Redesigning a minibinder against a Duganella restriction endonuclease

The target is a restriction endonuclease from Duganella.

Target sequence: MMRLPPTMTLADLKQLEALNPQMPQFAHRIMAMTYSEFIETVYVELDTFVRDLERDRNRYQGVSEDLLNSSVARHFRALGYTADFDKNNGGHADITVQLANYEWICEGKVVYSVDNSYLTKGYEQLIYRYGMGKQNVNEAALLIYSFGPDTPKVVNKWAQHLDQANKSKIGYANSVSSPLTSKGFAIECEHIHVGGGMLNIRSVAFQLYWNPAAAAAAAAAAAGVVAGTAAGSAAA

Starting binder sequence: SQVENEKKQFRLWLKSVADMSDLSFEELKKFLKNLYEEIAERFDLRKDNPEFYERLKREFKEVLDEFIEELKERFKQ

Predicted starting complex, target first:
């Protein structure tokens, strides 16, 4: 059982909180002194939510986009942020996360395959939203709830679409990120918002595909097929 | 409100830190006061919203003082 020495600092406790998720995540949040640090913390917390949702993805099949979006807001509220999901915000459904005067906004979209048209609708709601690009509100995210079998393709095609759109627009700053990382699938794009400020939008994909028949076939393949032609999906 | 949410989180945090400590009352009191002072110093640096952070600093001090009194009573038992 760990015992805290009386010489521990706030910074020491921040590190302890990172290693002990059962502790209130307070020092980590309070020590965020800049907008950049706030955003870094937000994405650490989002990555946790992504991994938890992916782990339990069988329970989320058929869940509505609104329920998924409200679950993101609930996650951040449980961590001490002011967070909300508002279906009626000027006809836009968005998720807001606030700490003091810092704000991060996201849109969530459900896809079952490559659907750049639908993703673009959500992405443009972030680009054209009133107040974006101002100090302390110049980071946003598109959350891609991917229930299809090929999330890497969804993310790769989306990155290609954003790259083409960025090259055709005056004043856009191009940005590129790897769509395949150890922290999930993420793309970053920088924009010059209509108000003149910089806006960075991260597109983050959730891998929510679940197929029990395919999982059984993959398990059989990994165990090897020793003799005869085994039907890898006999129990579907 | 943001202030009331932060006060609630601060109190939960103080409890977690105290529960993980194997210190005398006087040692724990000094430890928690030192942590508060570090937080207060950081709030003094937040010039982008000084009224909010001055209020938060005052409210956190009240939470700390109340928590310390509760600890004092527990250590008497």
């Amino acid at each position: 059982m760990m015992r805290l020495p009386p010489t521990m600092t706030l910074a020491d406790l921040k590190q302890l909180e990172a290693l002990n998720p059962q502790m209130p995540q307070f020092a980590h949040r309070i020590m965020a002194m800049t907008y950049s640090e706030f955003i870094e913390t937000v994405y650490v917390e989002l990555d946790t939510f992504v991994r938890d949702l992916e782990r339990d993805r069988n329970r989320y099949q058929g869940v509505s986009e609104d329920l998924l979006n409200s679950s993101v807001a609930r996650h951040f509220r449980a961590l001490g942020y002011t967070a909300d999901f508002d279906k009626n915000n000027g006809g836009h459904a968005d998720i807001t996360v606030q700490l003091a005067n810092y704000e991060w906004i996201c849109e969530g979209k459900v896809v079952y395959s490559v659907d750049n048209s639908y993703l673009t609708k959500g992405y443009e709601q972030l680009i054209y939203r009133y107040g974006m690009g101002k100090q302390n509100v110049n980071e946003a995210a598109l959350l891609i709830y991917s229930f299809g079998p090929d999330t890497p393709k969804v993310v790769n095609k989306w990155a290609q679409h954003l790259d083409q759109a960025n090259k055709s627009k005056i004043g856009y700053a191009n940005s590129v990120s790897s769509p395949l990382t150890s922290k999930g699938f993420a793309i970053e794009c920088e924009h010059i918002h209509v108000g003149g400020g910089m806006l960075n939008i991260r597109s983050v994909a959730f891998q929510l595909y679940w197929n029990p028949a395919a999982a059984a076939a993959a398990a059989a393949a990994a165990a090897g097929v020793v003799a005869g032609t085994a039907a890898g999906s006999a129990a579907a | 409100s943001q202030v009331e949410n932060e006060k609630k989180q601060f109190r939960l945090w103080l409890k977690s830190v105290a529960d993980m400590s194997d210190l005398s009352f006087e040692e724990l009191k000094k430890f928690l006061k030192n942590l508060y002072e570090e937080i207060a110093e950081r709030f003094d640096l937040r010039k982008d919203n000084p009224e909010f952070y001055e209020r938060l600093k005052r409210e956190f001090k009240e939470v700390l003082d109340e928590f310390i009194e509760e600890l004092k009573e527990r250590f008497k038992q």

All structures and changes in binding described here are computational predictions, not experimental observations.

1. The first variant carries the binder mutations S16D and L35N. S16 rests against target P24, and L35 against target T9 and L13. Under these mutations, predicted binding is worse, and the starting design remains the current lead. Both new residues only graze the target. Polar asparagine probably suits this leucine-rich patch poorly, although D16 may share the blame.

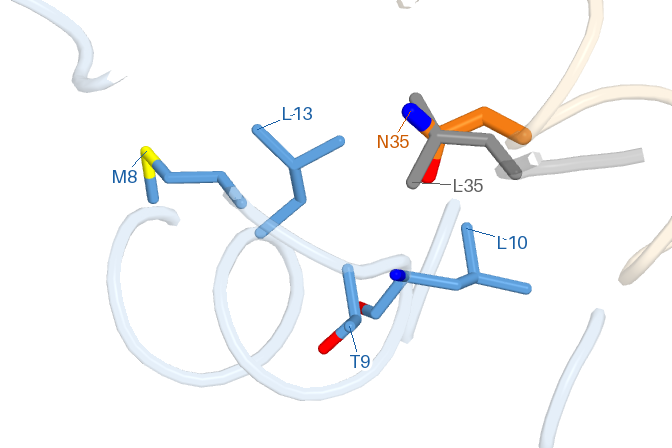
L35N beside target M8, T9, L10 and L13, with the old side chain gray, the new one orange and target residues blue. In every panel, a dashed line is a polar contact in that particular model; the description keeps to bonds found in a majority of the models.

2. V17L alters a first-helix residue that touches target L4 and L13, while E54K alters a third-helix residue with no steady contact. In terms of predicted binding, the pair leaves the binder on par with the current lead, and is not kept. L17 meets the same leucines and K54 stays free, suggesting that position 17 tolerates extra bulk without profiting from it.

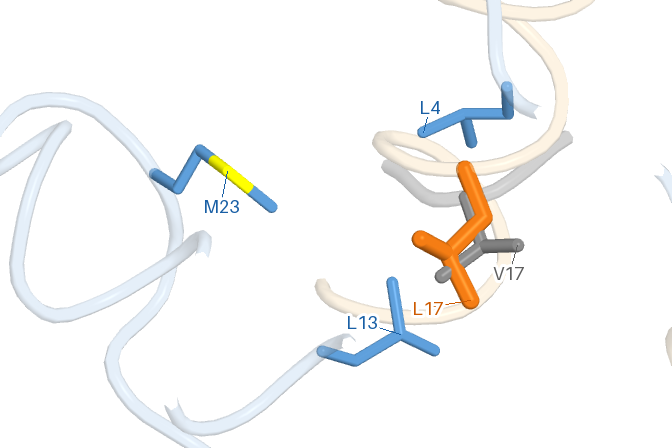
V17L with target L4, L13 and M23.

3. F31M and F60Y replace rings that contact target P6 and M8, and target F26, respectively. Against the target, this form is expected to perform on a par with the current lead, which stays. Both replacements keep their partners, so neither site seems to require phenylalanine itself.

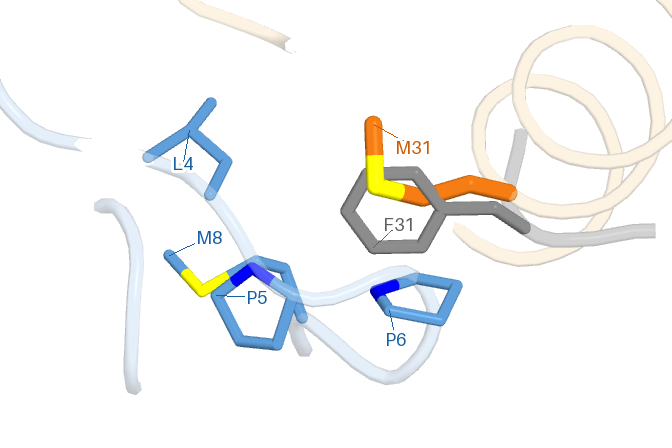
F31M with target L4, P5, P6 and M8.

4. D22G removes a loop side chain lying against target R3, and E62K reverses a charge with no steady target contact. With these mutations, modelled binding is better, and the variant becomes the current lead. G22 scarcely reaches target R3, K62 stays free, and binder R46 gains a hydrogen bond to target N101. Glycine may relax the loop, but the contacts do not clearly explain the gain.

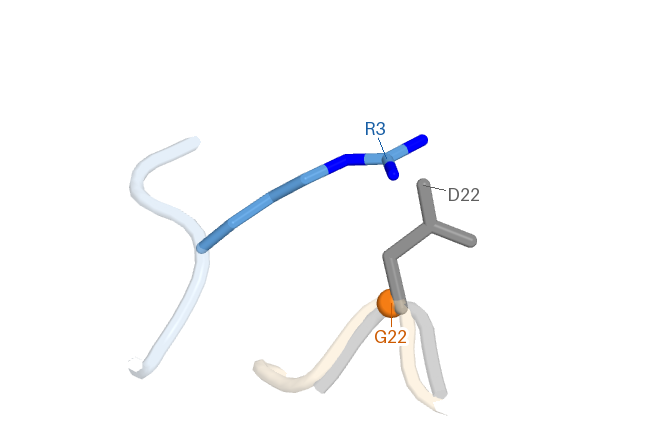
D22G with target R3.

5. F31W and L35F enlarge second-helix neighbours, the first touching target P6 and M8, the second target T9 and L13. The pair is predicted to make the binder inferior to the current lead, and is dropped. W31 hydrogen-bonds to the backbone of target P6 and M8, and F35 spreads across target M8, T9, L10 and L13. Binder V17, however, loses target L13, so the two large rings may crowd this patch.

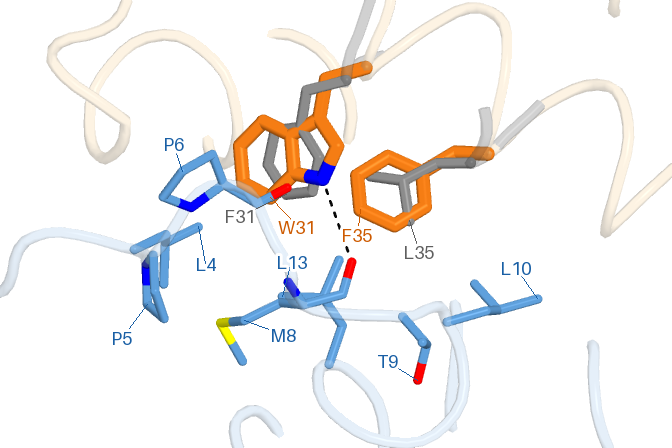
F31W and L35F with target L4, P6, M8, T9, L10 and L13.

6. E38Q and Y53L come next. E38 lies against target T9 and L10, hydrogen-bonding to the latter's backbone, while Y53 touches target A100. This form performs far worse than the current lead in the prediction, and is discarded. Q38 preserves the glutamate's contacts, whereas L53 loses the target. Removing the tyrosine may be responsible, but its effect cannot be separated from the lost charge at 38.

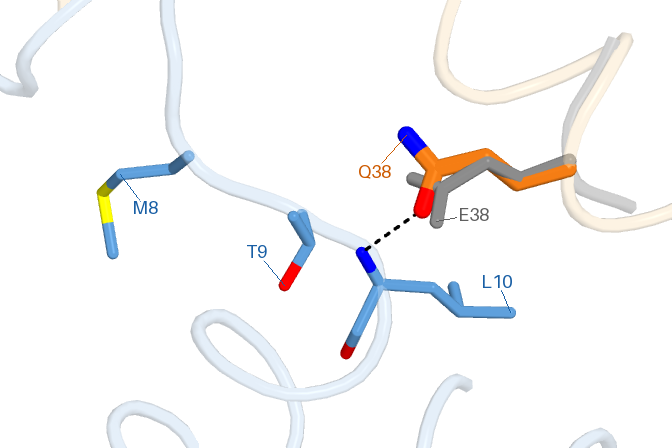
E38Q with target M8, T9 and L10.

7. E6M replaces the salt-bridge partner of target R29, and R46E replaces a loop arginine that contacts target M33 and hydrogen-bonds to target N101 and Y102. Under these mutations, computed binding is better, and both enter the current lead. M6 settles against target G80, while E46 only brushes target A100. Binder Q2 and N5 gain hydrogen bonds to the backbone of target G80 and R77, so a better-seated first helix may outweigh the lost contacts.

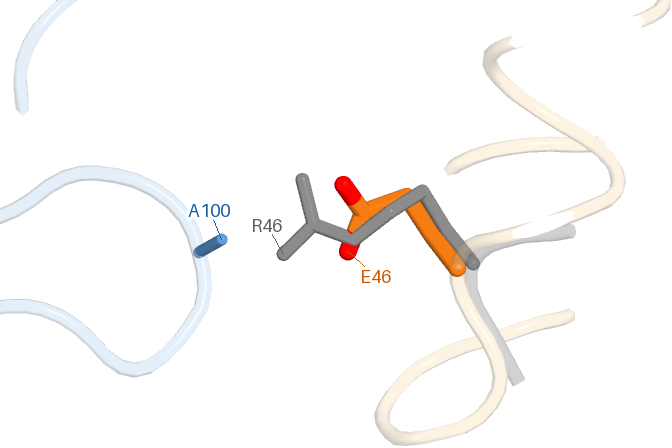
R46E with target A100, the old binder superimposed on the new pose.

8. I39A and R42E both fall in the second helix. I39 contacts target L10 and I30; R42 contacts target I30 and M33 and hydrogen-bonds to the backbone of target I30 and A32. In predicted binding, the variant is far inferior to the current lead, and is set aside. A39 now touches only target M31, and E42 forms a salt bridge with target K14. That bridge probably cannot repay the lost nonpolar packing and backbone hydrogen bonds.

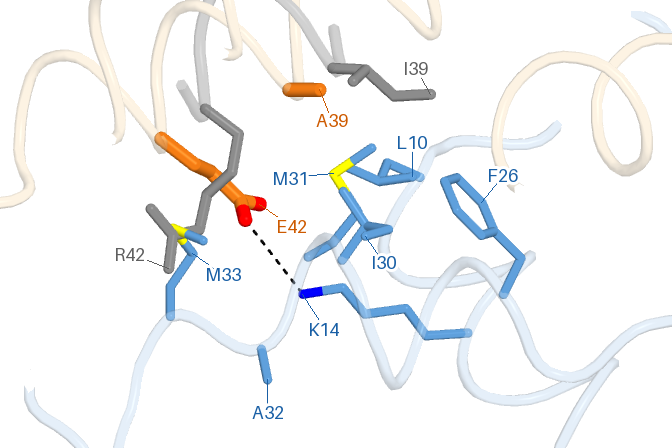
R42E and I39A with target L10, K14, F26, I30, M31, A32 and M33.

9. R42F replaces the same arginine beside target I30, A32 and M33, while E46R reverts the glutamate that skims target A100. This form is expected to perform better than the current lead, and takes its place. F42 nestles among target L10, I30, M31 and M33, and R46 takes over the hydrogen bonds to the backbone of target I30 and A32. The mutations plausibly cooperate, one covering a hydrophobic patch and the other satisfying nearby carbonyls.

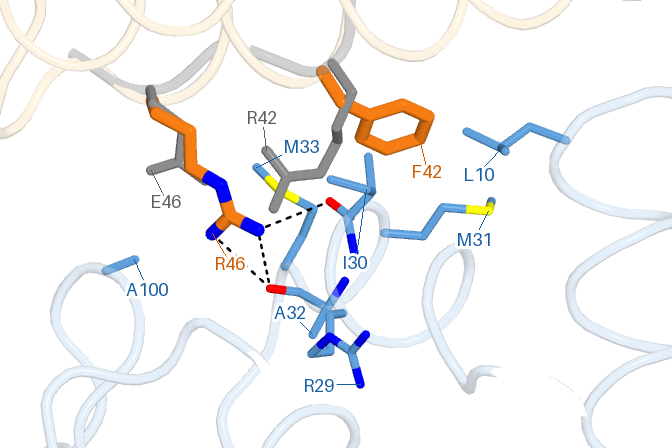
R42F and E46R with target L10, R29, I30, M31, A32, M33 and A100.

10. Q9Y replaces a glutamine that touches target L79 and hydrogen-bonds to target R29 and the A78 backbone; R46Q replaces the restored arginine. Under these mutations, predicted binding is far worse, and neither is kept. Y9 reaches widely, hydrogen-bonding to target E45 and the Q25 backbone, while Q46 retains only target M33. The ring's new contacts apparently cannot make up for the hydrogen bonds given up at both positions.

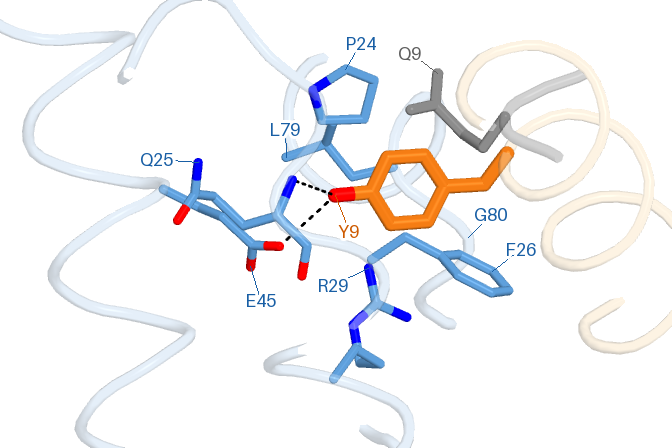
Q9Y with target P24, Q25, F26, R29, E45, L79 and G80.

11. L23F changes a loop residue resting on target P6, and E38H changes the glutamate at target T9 and L10. In modelled binding, the pair leaves the binder level with the current lead, which stands. F23 extends along target R3 to P6, while H38 touches only target L10 and lacks the backbone hydrogen bond. A gain may offset a loss, or both changes may matter little.

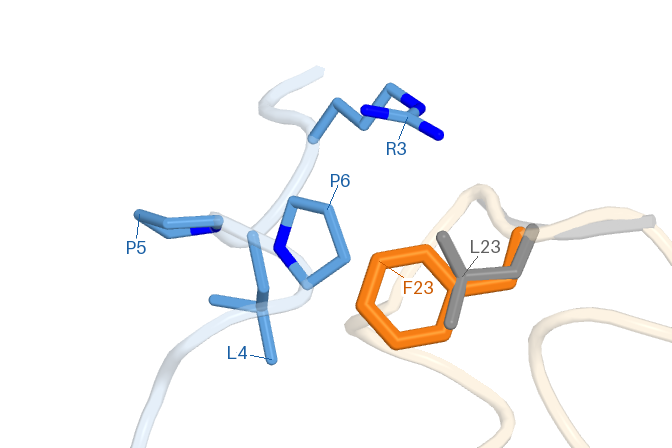
L23F with target R3, L4, P5 and P6.

12. L23D and E38R revisit these sites beside target P6, T9 and L10. Against the target, this form is predicted to perform far worse than the current lead, and is rejected. D23 trades target P6 for a salt bridge with target R3, R38 touches only target M8, and binder W13 and V17 lose hydrophobic contacts. The new charges probably unsettle packing on a largely nonpolar surface.

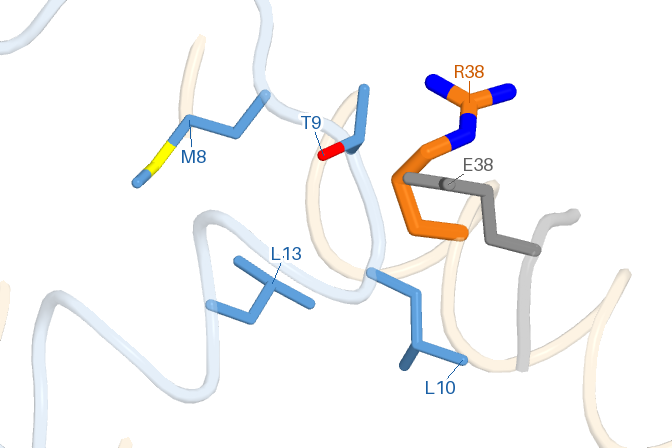
E38R with target M8, T9, L10 and L13.

13. F31W and F60L alter the rings facing target P6 and M8, and target F26. Computed binding is essentially unaffected, so the current lead stays. W31 adds target L4 and L13 and a hydrogen bond to the target M8 backbone, while L60 hardly reaches target F26. Tryptophan seems tolerated here, suggesting that the loss in variant 5 comes from L35F or the combined bulk.

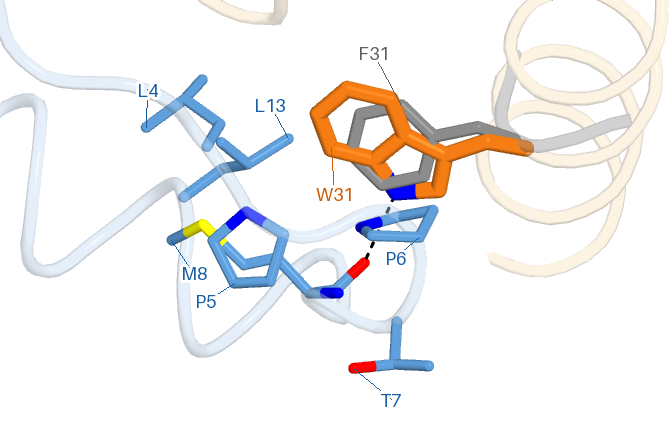
F31W with target L4, P5, P6, T7, M8 and L13.

14. F10L and F43I replace rings touching target F26 and I30, respectively. The pair is expected to leave binding on par with the current lead, and is not adopted. The new leucine keeps target F26, whereas I43 has no steady contact, so the ring at 43 appears to contribute little.

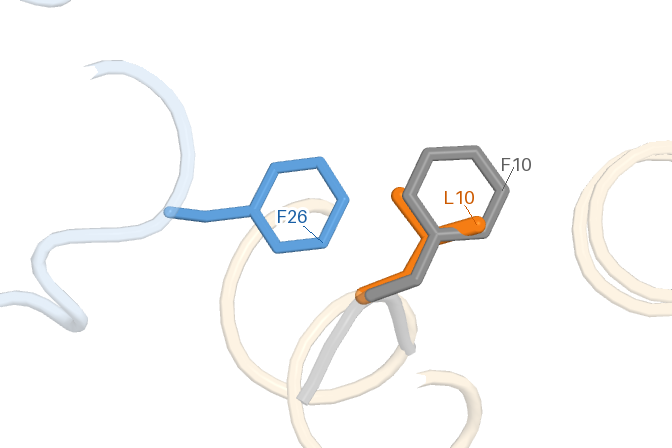
F10L with target F26.

15. M6E reverts the methionine on target G80, and F31L shrinks the residue on target P6 and M8. This form performs worse than the current lead in the prediction, and is dropped. E6 regains its salt bridge with target R29, but binder Q9 loses its hydrogen bond to that arginine, and L31 loses target P6. Competition for the arginine, reduced packing or both may be responsible.

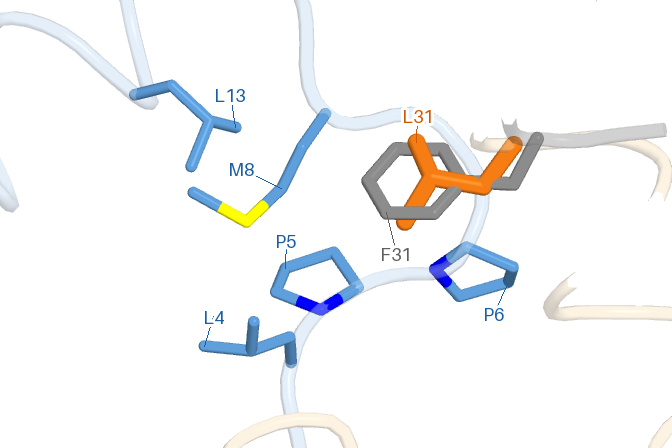
F31L with target L4, P5, P6, M8 and L13.

The best design overall is variant 9, which differs from the start by E6M, D22G, R42F and E62K. It is predicted to bind far better than the starting design, with a confidently modelled interface.

Final binder sequence: SQVENMKKQFRLWLKSVADMSGLSFEELKKFLKNLYEEIAEFFDLRKDNPEFYERLKREFKKVLDEFIEELKERFKQ

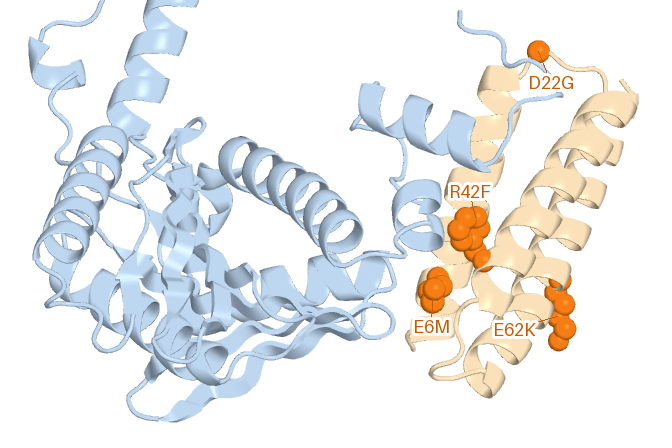
The final complex, with the target pale blue, the binder pale orange and side chains that differ from the start as orange spheres.

The predictions favor a binder that covers the hydrophobic surface around target L10, L13, F26, I30 and M33. Binder W13, never mutated here, lies on this surface along with L35, I39 and an aromatic F42. Around them, the favored design has methionine at 6, glutamine at 9 and glutamate at 38 for hydrogen bonding, glycine in the loop at 22 and, alongside F42, arginine at 46 to engage the target backbone. Binder positions 10, 17, 31, 43 and 60 accept some other hydrophobic side chains.

Because the mutations come in pairs, the cautions apply to combinations. The predictions disfavor polar replacements at 16 and 35, larger rings at both 31 and 35, and a truncated 39 beside an acidic 42. They also disfavor E38Q with Y53L, Q9Y with R46Q, L23D with E38R, and M6E with F31L. Above all, they favor keeping nonpolar packing and hydrogen bonds to the target backbone over trading them for a salt bridge.